User: Which surface of Immunity protein 30, from Lachnospiraceae, does this minibinder cover?

Target: MKYYKELTAAIISEDFYLTDEIISKIKTEDDSIEYVTMILTFMENNPDIDYGMPGPIVHYVEKYYQSGYEQLLHESVIRKPTVHTLWMFNRVINGSDKPEKEKYLSSLKEISNNIGNVGVIHI

Starting binder: DDEEEFFLRAAIFFILAVIEKADDEEDEDDDYYYPDEPDLDEEEYEVLFNYLVERVKQGMDFGEILDILIKSLDDYNFDALFFALLRLLRLFRR

Structure prediction before any mutation:
């Protein structure tokens, strides 16, 4: 991955214009599903970063819709859910037919059962 | 990390509640398109975020957060609510 370090540095800076510029280079010069795997793994390990609403990396990975993205995202949220990747997963669920949707919903229920019960949060 | 777990549960149950409601209203599931770019009104998002911040400062529990999110669907779209929840998480992880 030619742009791995440049992309991750831009993401960490939370500069969405810079991130989008680097993604444009990736699309032109080094476009690969390996970047989808890398981005999802990065998000698993960096849940605190502001990626946008939804942001340039989401737009890039969703380009692989019906080309391997759904399975990679499903595996990612099972491995380590984050609020941002759960938002992305909701879009995959809504785009899925009934058998796939039921499978994804079962995964969400299982994930929620593995999370501790938190009663009240105080500032 | 208690804050992260709280907001993960809120996000998951919010997703499940919205999907269950949508399924009850549909005759067929097969013609759903993959969603377009989220429609976020910046003013709407800021009003909602500030409201949620004030509720959490008052010691809001999980059930209250979820109830507010579901009831707010009458006035706000799903994506605005979801990204407001995500911003709350960032606020509390300091």
């Amino acid at each position: 991955m030619k742009y791995y370090k440049e992309l991750t540095a831009a993401i960490i800076s939370e500069d969405f214009y810079l991130t989008d510029e680097i993604i444009s280079k990736i699309k032109t010069e080094d476009d690969s599903i390996e970047y989808v795997t890398m981005i999802l793994t990065f998000m698993e390990n960096n849940p605190d970063i502001d990626y946008g609403m939804p942001g340039p990396i989401v737009h890039y990975v969703e380009k692989y819709y019906q080309s391997g993205y759904e399975q990679l995202l499903h595996e990612s949220v099972i491995r380590k859910p984050t609020v941002h990747t759960l938002w992305m997963f909701n879009r995959v669920i809504n785009g899925s037919d009934k058998p796939e949707k039921e499978k994804y919903l079962s995964s969400l229920k299982e994930i929620s059962n593995n999370i501790g019960n938190v009663g009240v949060i105080h500032i | 990390d208690d804050e992260e777990e709280f907001f993960l549960r809120a996000a998951i149950f919010f997703i499940l509640a919205v999907i269950e409601k949508a399924d009850d209203e549909e005759d067929e599931d097969d013609d759903y398109y993959y969603p377009d770019e989220p429609d976020l009104d910046e003013e709407e998002y800021e009003v909602l975020f500030n409201y949620l911040v004030e509720r959490v400062k008052q010691g809001m529990d999980f059930g209250e957060i979820l109830d507010i999110l579901i009831k707010s669907l009458d006035d706000y779209n799903f994506d605005a609510l979801f990204f407001a929840l995500l911003r709350l998480l960032r606020l509390f992880r300091r």

Reply: It covers a helical face around target Trp87 and Leu108 and the neighboring loops, mainly using its first and fourth helices. All structures and binding effects here are model predictions, with no experiment behind them.

User: Do the replacements Tyr34Lys, Phe83Asn and Arg90Lys make a better or worse binder?

Reply: A far worse one, as predicted. The binder shifts, losing its loop's hydrogen bond to target Glu62, its fourth helix's aromatic contact with target Met53, Pro54 and Trp87, and its salt bridge to target Asp50. Any of these losses could contribute.

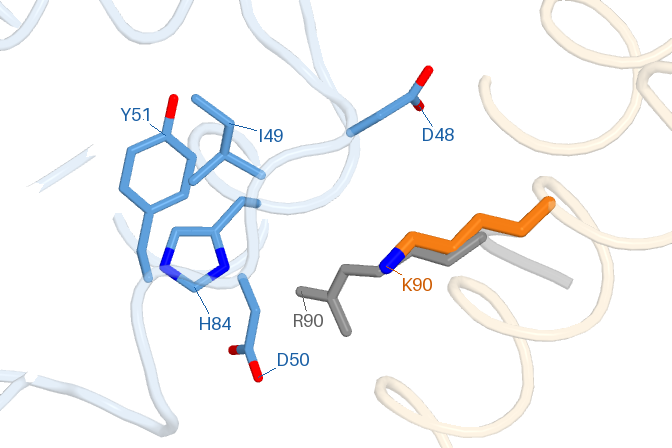
Arg90Lys near target Asp48, Asp50 and His84, with the old side chain gray, the new orange and the target blue. Each close-up shows one of several predicted models, with close polar atoms joined by dashes; the text follows the consensus of the predictions, so the two can differ.

User: True or false: Glu5Leu, Pro35Asp and Asp79Leu together loosen binding.

Reply: True; predicted binding is far weaker, and the binder repositions. Binder Leu5 only grazes target Ile115, and position 35 leaves target Arg91. Leucine at binder position 79 cannot keep aspartate's hydrogen bond to target Trp87, a plausible but unisolated cause.

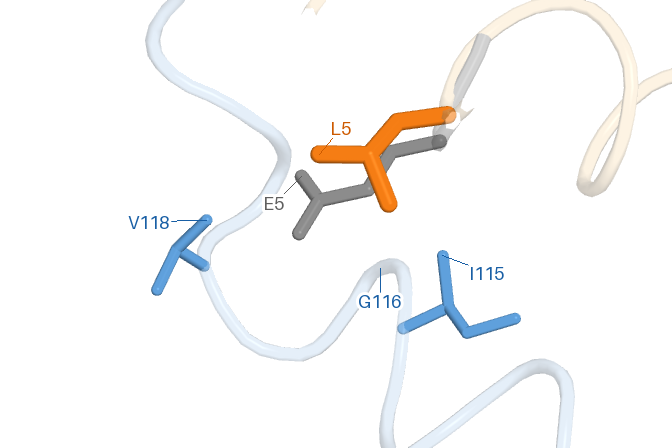
Glu5Leu near target Ile115, Gly116 and Val118.

User: Where do Glu3Lys, Phe7Leu and Phe82Tyr fall: stronger, weaker or no change?

Reply: Weaker, by prediction. Binder position 3 stays free, and position 7 loses its light touch on target Val83 and Ile121. Binder Tyr82 gains hydrogen bonding to the target backbone but leaves target Leu86, perhaps a poor trade on this greasy patch.

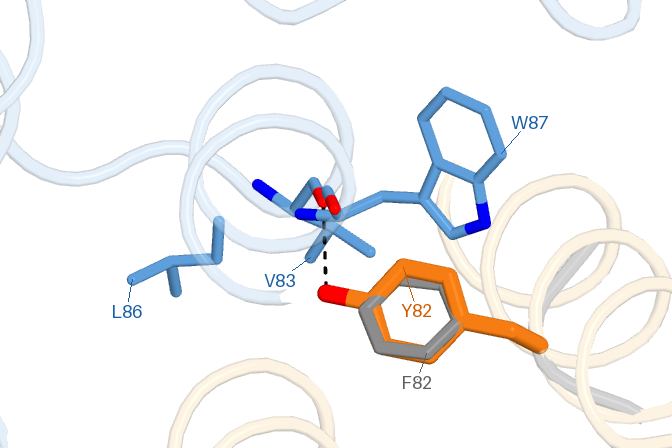
Phe82Tyr near target Val83, Leu86 and Trp87.

User: Does Glu5Ala help or hurt?

Reply: It is predicted to help, giving the best design so far. The glutamate in the first helix lies against target Ile115, whereas alanine just brushes Ile115, Gly116 and Val118. Removing a charge from these nonpolar surroundings may explain the gain.

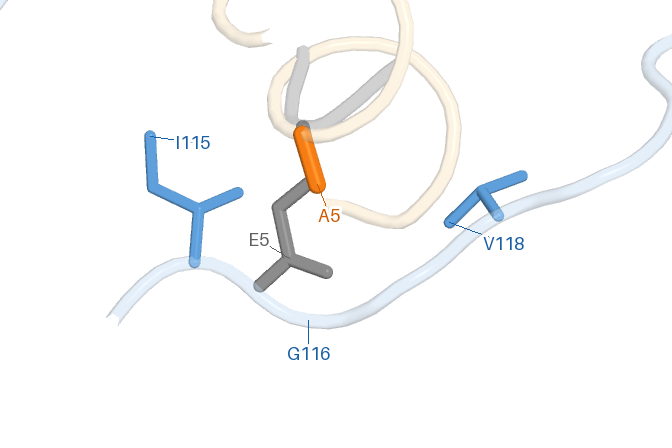
Glu5Ala near target Ile115, Gly116 and Val118.

User: True or false: adding Arg90Lys alone weakens that design's binding.

Reply: True, in the model. Lysine still meets target Asp48 but loses the salt bridge to Asp50, and binder Phe83 leaves target Pro54. The charge is unchanged, so arginine's reach and broad hydrogen-bonding tip probably matter.

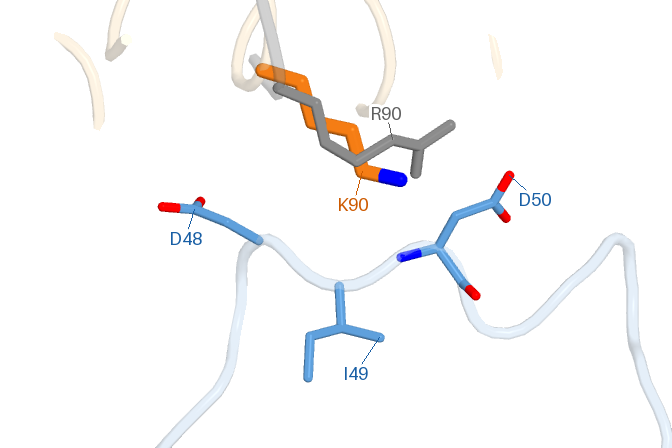
Arg90Lys near target Asp48, Ile49 and Asp50.

User: How would you sort Arg9Lys, Asp36Gly and Arg90Lys together?

Reply: As far weaker in predicted binding. Binder Lys9 trades a hydrogen bond with target Asn117 for bonds to nearby backbone. Binder position 36 moves its backbone bond from target Arg91 to Glu62, and binder Lys90 pairs with target Glu14 instead of Asp50. These substitute contacts apparently fail to compensate.

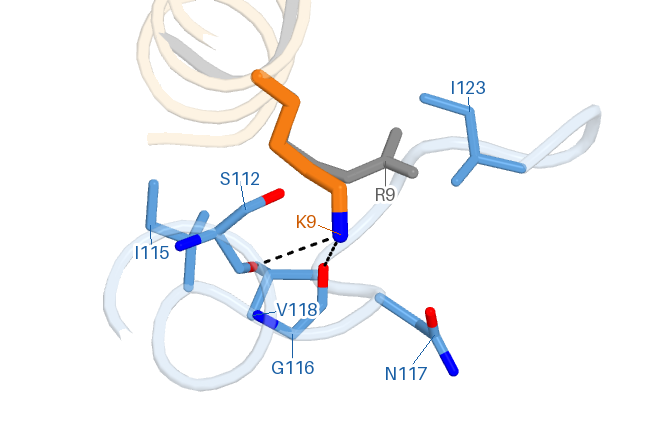
Arg9Lys near target Ser112, Ile115, Gly116 and Asn117.

User: Is the variant with Leu8Thr, Gln58Ala and Leu86Phe better or worse?

Reply: Better, as computed, so it becomes the best design so far and retains Glu5Ala. Binder Thr8 keeps target Pro81 and Ile115 while releasing Thr82 and Val83, and binder position 58 stays off the target. Binder Phe86 lies along target Asp48, Ile49, Asp50 and Met53, whereas leucine meets Val83 and His84. Binder Arg90 also gains a salt bridge to target Glu14. The broad ring may suit this loop, though its share of the gain is unknown.

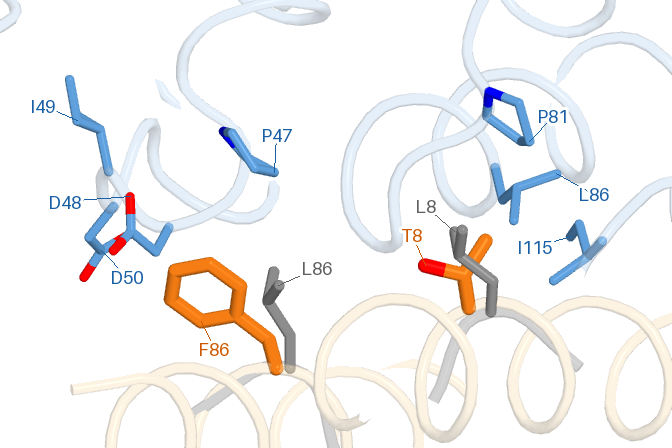
Leu8Thr and Leu86Phe near target Asp48, Ile49, Asp50, Pro81 and Ile115.

User: True or false: Ile15Thr makes that design bind less tightly.

Reply: True, by prediction. The isoleucine in the first helix rests against target Leu86 and Asn90, while threonine only skims Leu86 and Leu108. Binder Phe6 and Phe7 also lose target Ile121. A smaller, polar side chain probably fills this spot poorly.

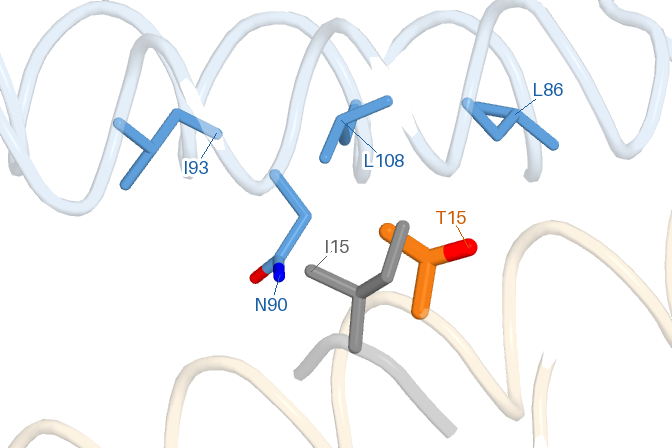
Ile15Thr near target Leu86, Asn90, Ile93 and Leu108.

User: Stronger, weaker or unchanged with Ile15Thr, Asp36Gly and Leu89Tyr?

Reply: Far weaker, the model says. Binder Thr15 exchanges target Leu86 for Leu108, binder Gly36 bonds through its backbone to target Arg91, and binder position 89 moves from target Val83 to Asp48. Binder Phe86 loses target Asp48 and Ile49, which may compound the threonine's cost.

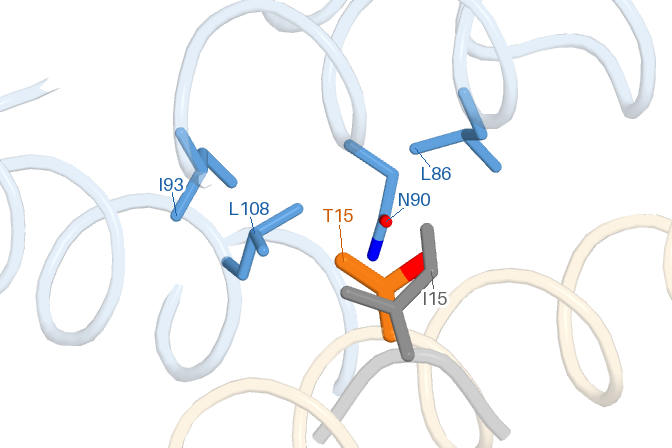
Ile15Thr near target Leu86, Asn90, Ile93 and Leu108.

User: Do Ile15Thr, Asp31Gly and Phe83Asn improve or worsen the binder?

Reply: They worsen its predicted binding. Binder Thr15 again loses firm contact with target Leu86, binder position 31 remains free, and binder Asn83 keeps target Met53. The threonine could be enough to explain the decline.

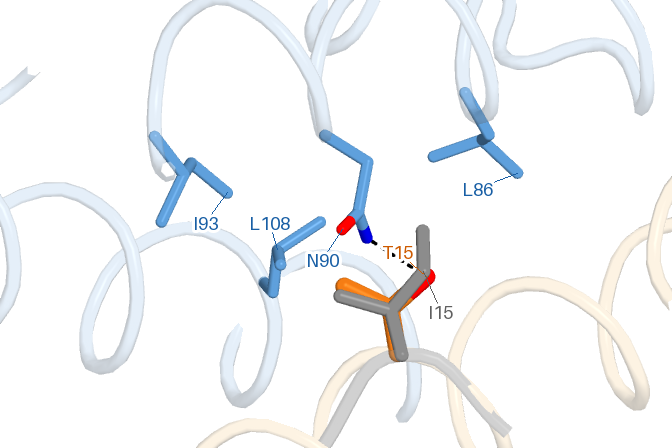
Ile15Thr near target Leu86, Asn90, Ile93 and Leu108.

User: True or false: Asp31Gly, Tyr32Pro and Pro35Gln weaken binding.

Reply: False; predicted binding is roughly equal. These binder loop positions have no lasting contact with the target before or after, which likely explains their tolerance.

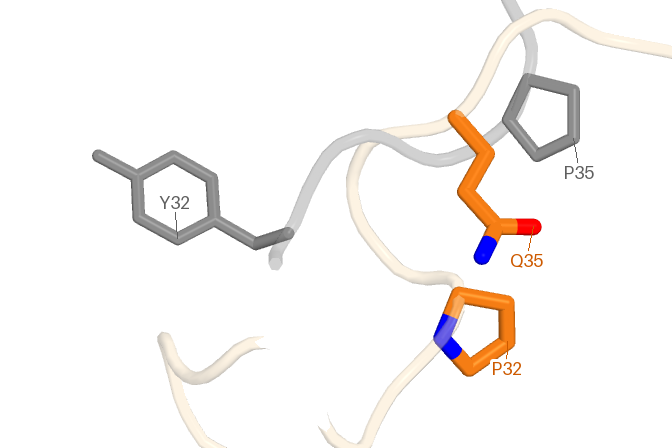
Tyr32Pro and Pro35Gln, with the old binder overlaid on the new pose and no target residue close enough to draw.

User: Which bin suits Asp30Gln, Asp31Gly and Leu89Tyr: stronger, weaker or no change?

Reply: No change is predicted. Both loop positions stay clear of the target. Binder Tyr89 swaps target Val83 for Pro47 and Asp48, while binder Phe86 gains target Val83 and loses Ile49, seemingly an even exchange.

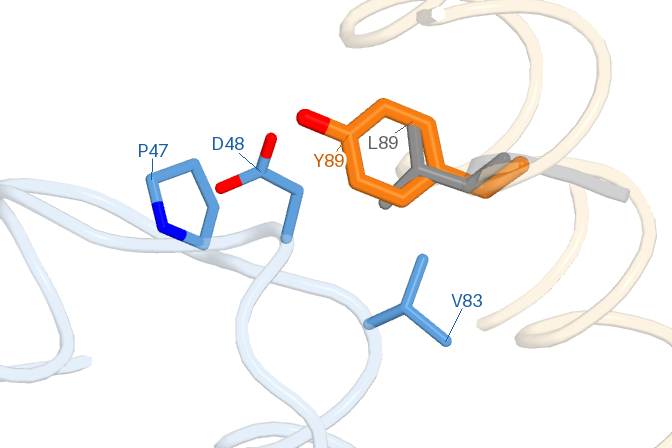
Leu89Tyr near target Pro47, Asp48 and Val83.

User: Better or worse with Asp29Pro, Tyr32Pro and Pro35Gln?

Reply: Neither; computed binding stays comparable. Proline restricts the backbone, but neither the old nor the new residues in this binder loop engage the target.

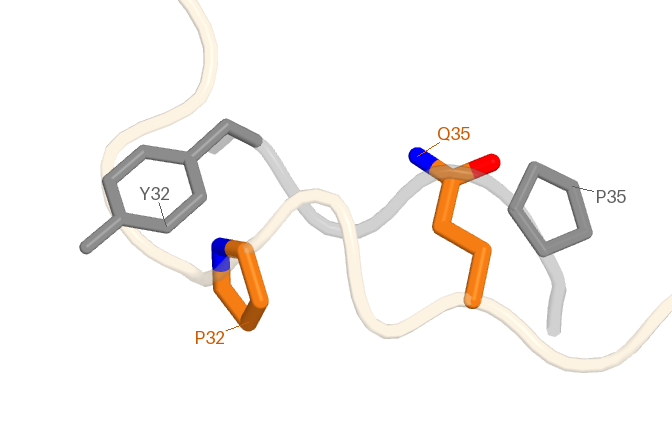
Tyr32Pro and Pro35Gln, with no target residue close enough to draw.

User: True or false: Ile12Val, Phe86Lys and Arg93Lys loosen binding.

Reply: True, as modelled. The shorter binder Val12 loses target Ile111, and binder Lys93 loses the salt bridge to target Asp48. Binder Lys86 hydrogen-bonds to target His84 and the Ile49 backbone but gives up the ring's broad contact. Lost nonpolar contact and charge pairing may both count.

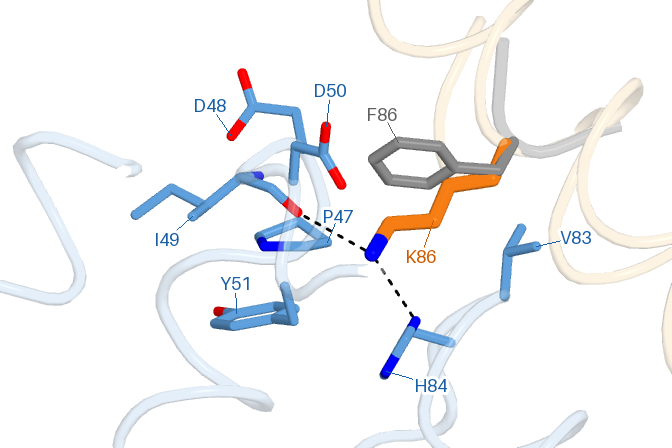
Phe86Lys near target Asp48, Ile49, Asp50, Val83 and His84.

User: Is Phe62Leu stronger, weaker or unchanged?

Reply: Essentially unchanged in the prediction. This residue in the binder's third helix hydrogen-bonds to target Gly119, backbone to backbone. Leucine keeps that bond, so the ring seems dispensable.

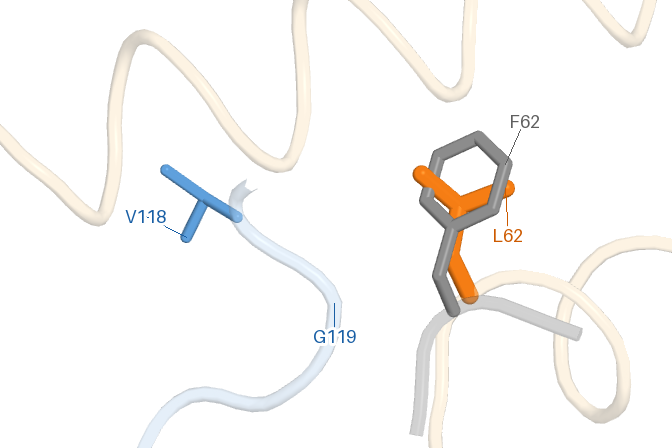
Phe62Leu near target Val118 and Gly119.

User: Do Gly59Ser, Phe62His and Leu85Tyr make a better or worse binder?

Reply: A far worse one, by prediction. The binder settles differently, and His62 lacks the backbone bond to target Gly119. Binder positions 59 and 85 lose light contacts with target Val120 and Val83, respectively, and binder Phe6 leaves target Val118, Gly119 and Ile121. The contacts do not reveal which replacement triggers this.

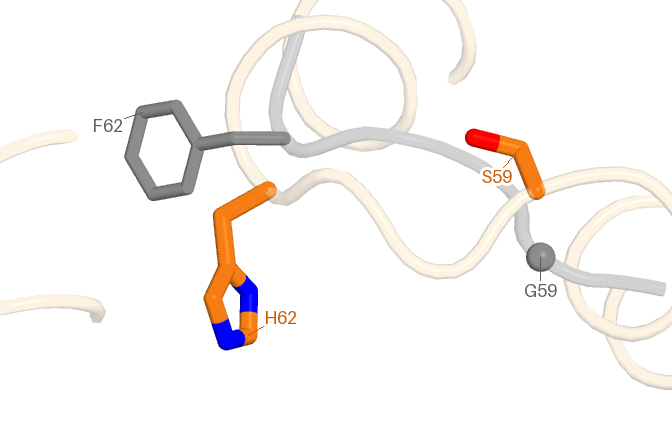
Phe62His and Gly59Ser, with the old binder overlaid on the new pose and no target residue close enough to draw.

User: Which design is best overall, and what does this target want?

Reply: The best carries Glu5Ala, Leu8Thr, Gln58Ala and Leu86Phe. It has a confidently modelled interface and is predicted to bind better than the start.

Final binder: DDEEAFFTRAAIFFILAVIEKADDEEDEDDDYYYPDEPDLDEEEYEVLFNYLVERVKAGMDFGEILDILIKSLDDYNFDALFFALFRLLRLFRR

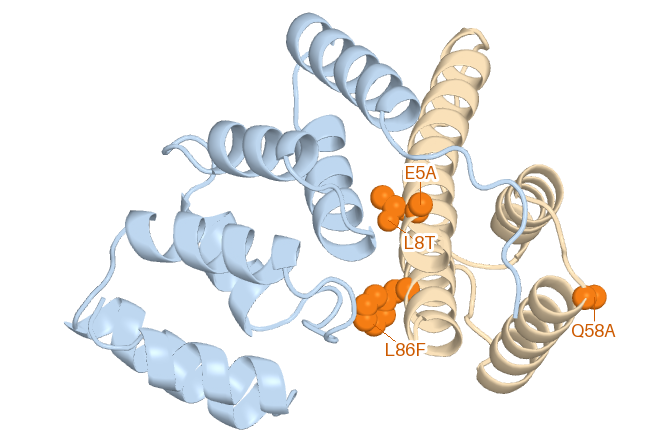
The final complex, with the target pale blue, the binder pale orange and side chains that differ from the start as orange spheres.

The predictions favor nonpolar side chains along the binder's first helix: alanine at 5, and Ile12, Ile15 and Leu16 against the target face around Leu86 and Leu108. Binder Phe6 and the backbone at 62 hold the target loop around Gly119.

In the fourth helix, they favor keeping Phe82 against target Val83, Leu86 and Trp87, Asp79 hydrogen-bonded to target Trp87, and Phe86 along the target loop around Ile49. Binder Arg90 and Arg93 complement acidic target Glu14 and Asp48. Most of these preferences rest on contacts or grouped replacements, so they are tentative.

The clearest things to avoid are threonine at binder position 15 and lysine at 90, each predicted to weaken binding on its own. Binder loop positions 29 to 32 and 35 tolerate the replacements tried on the final design, with no predicted gain.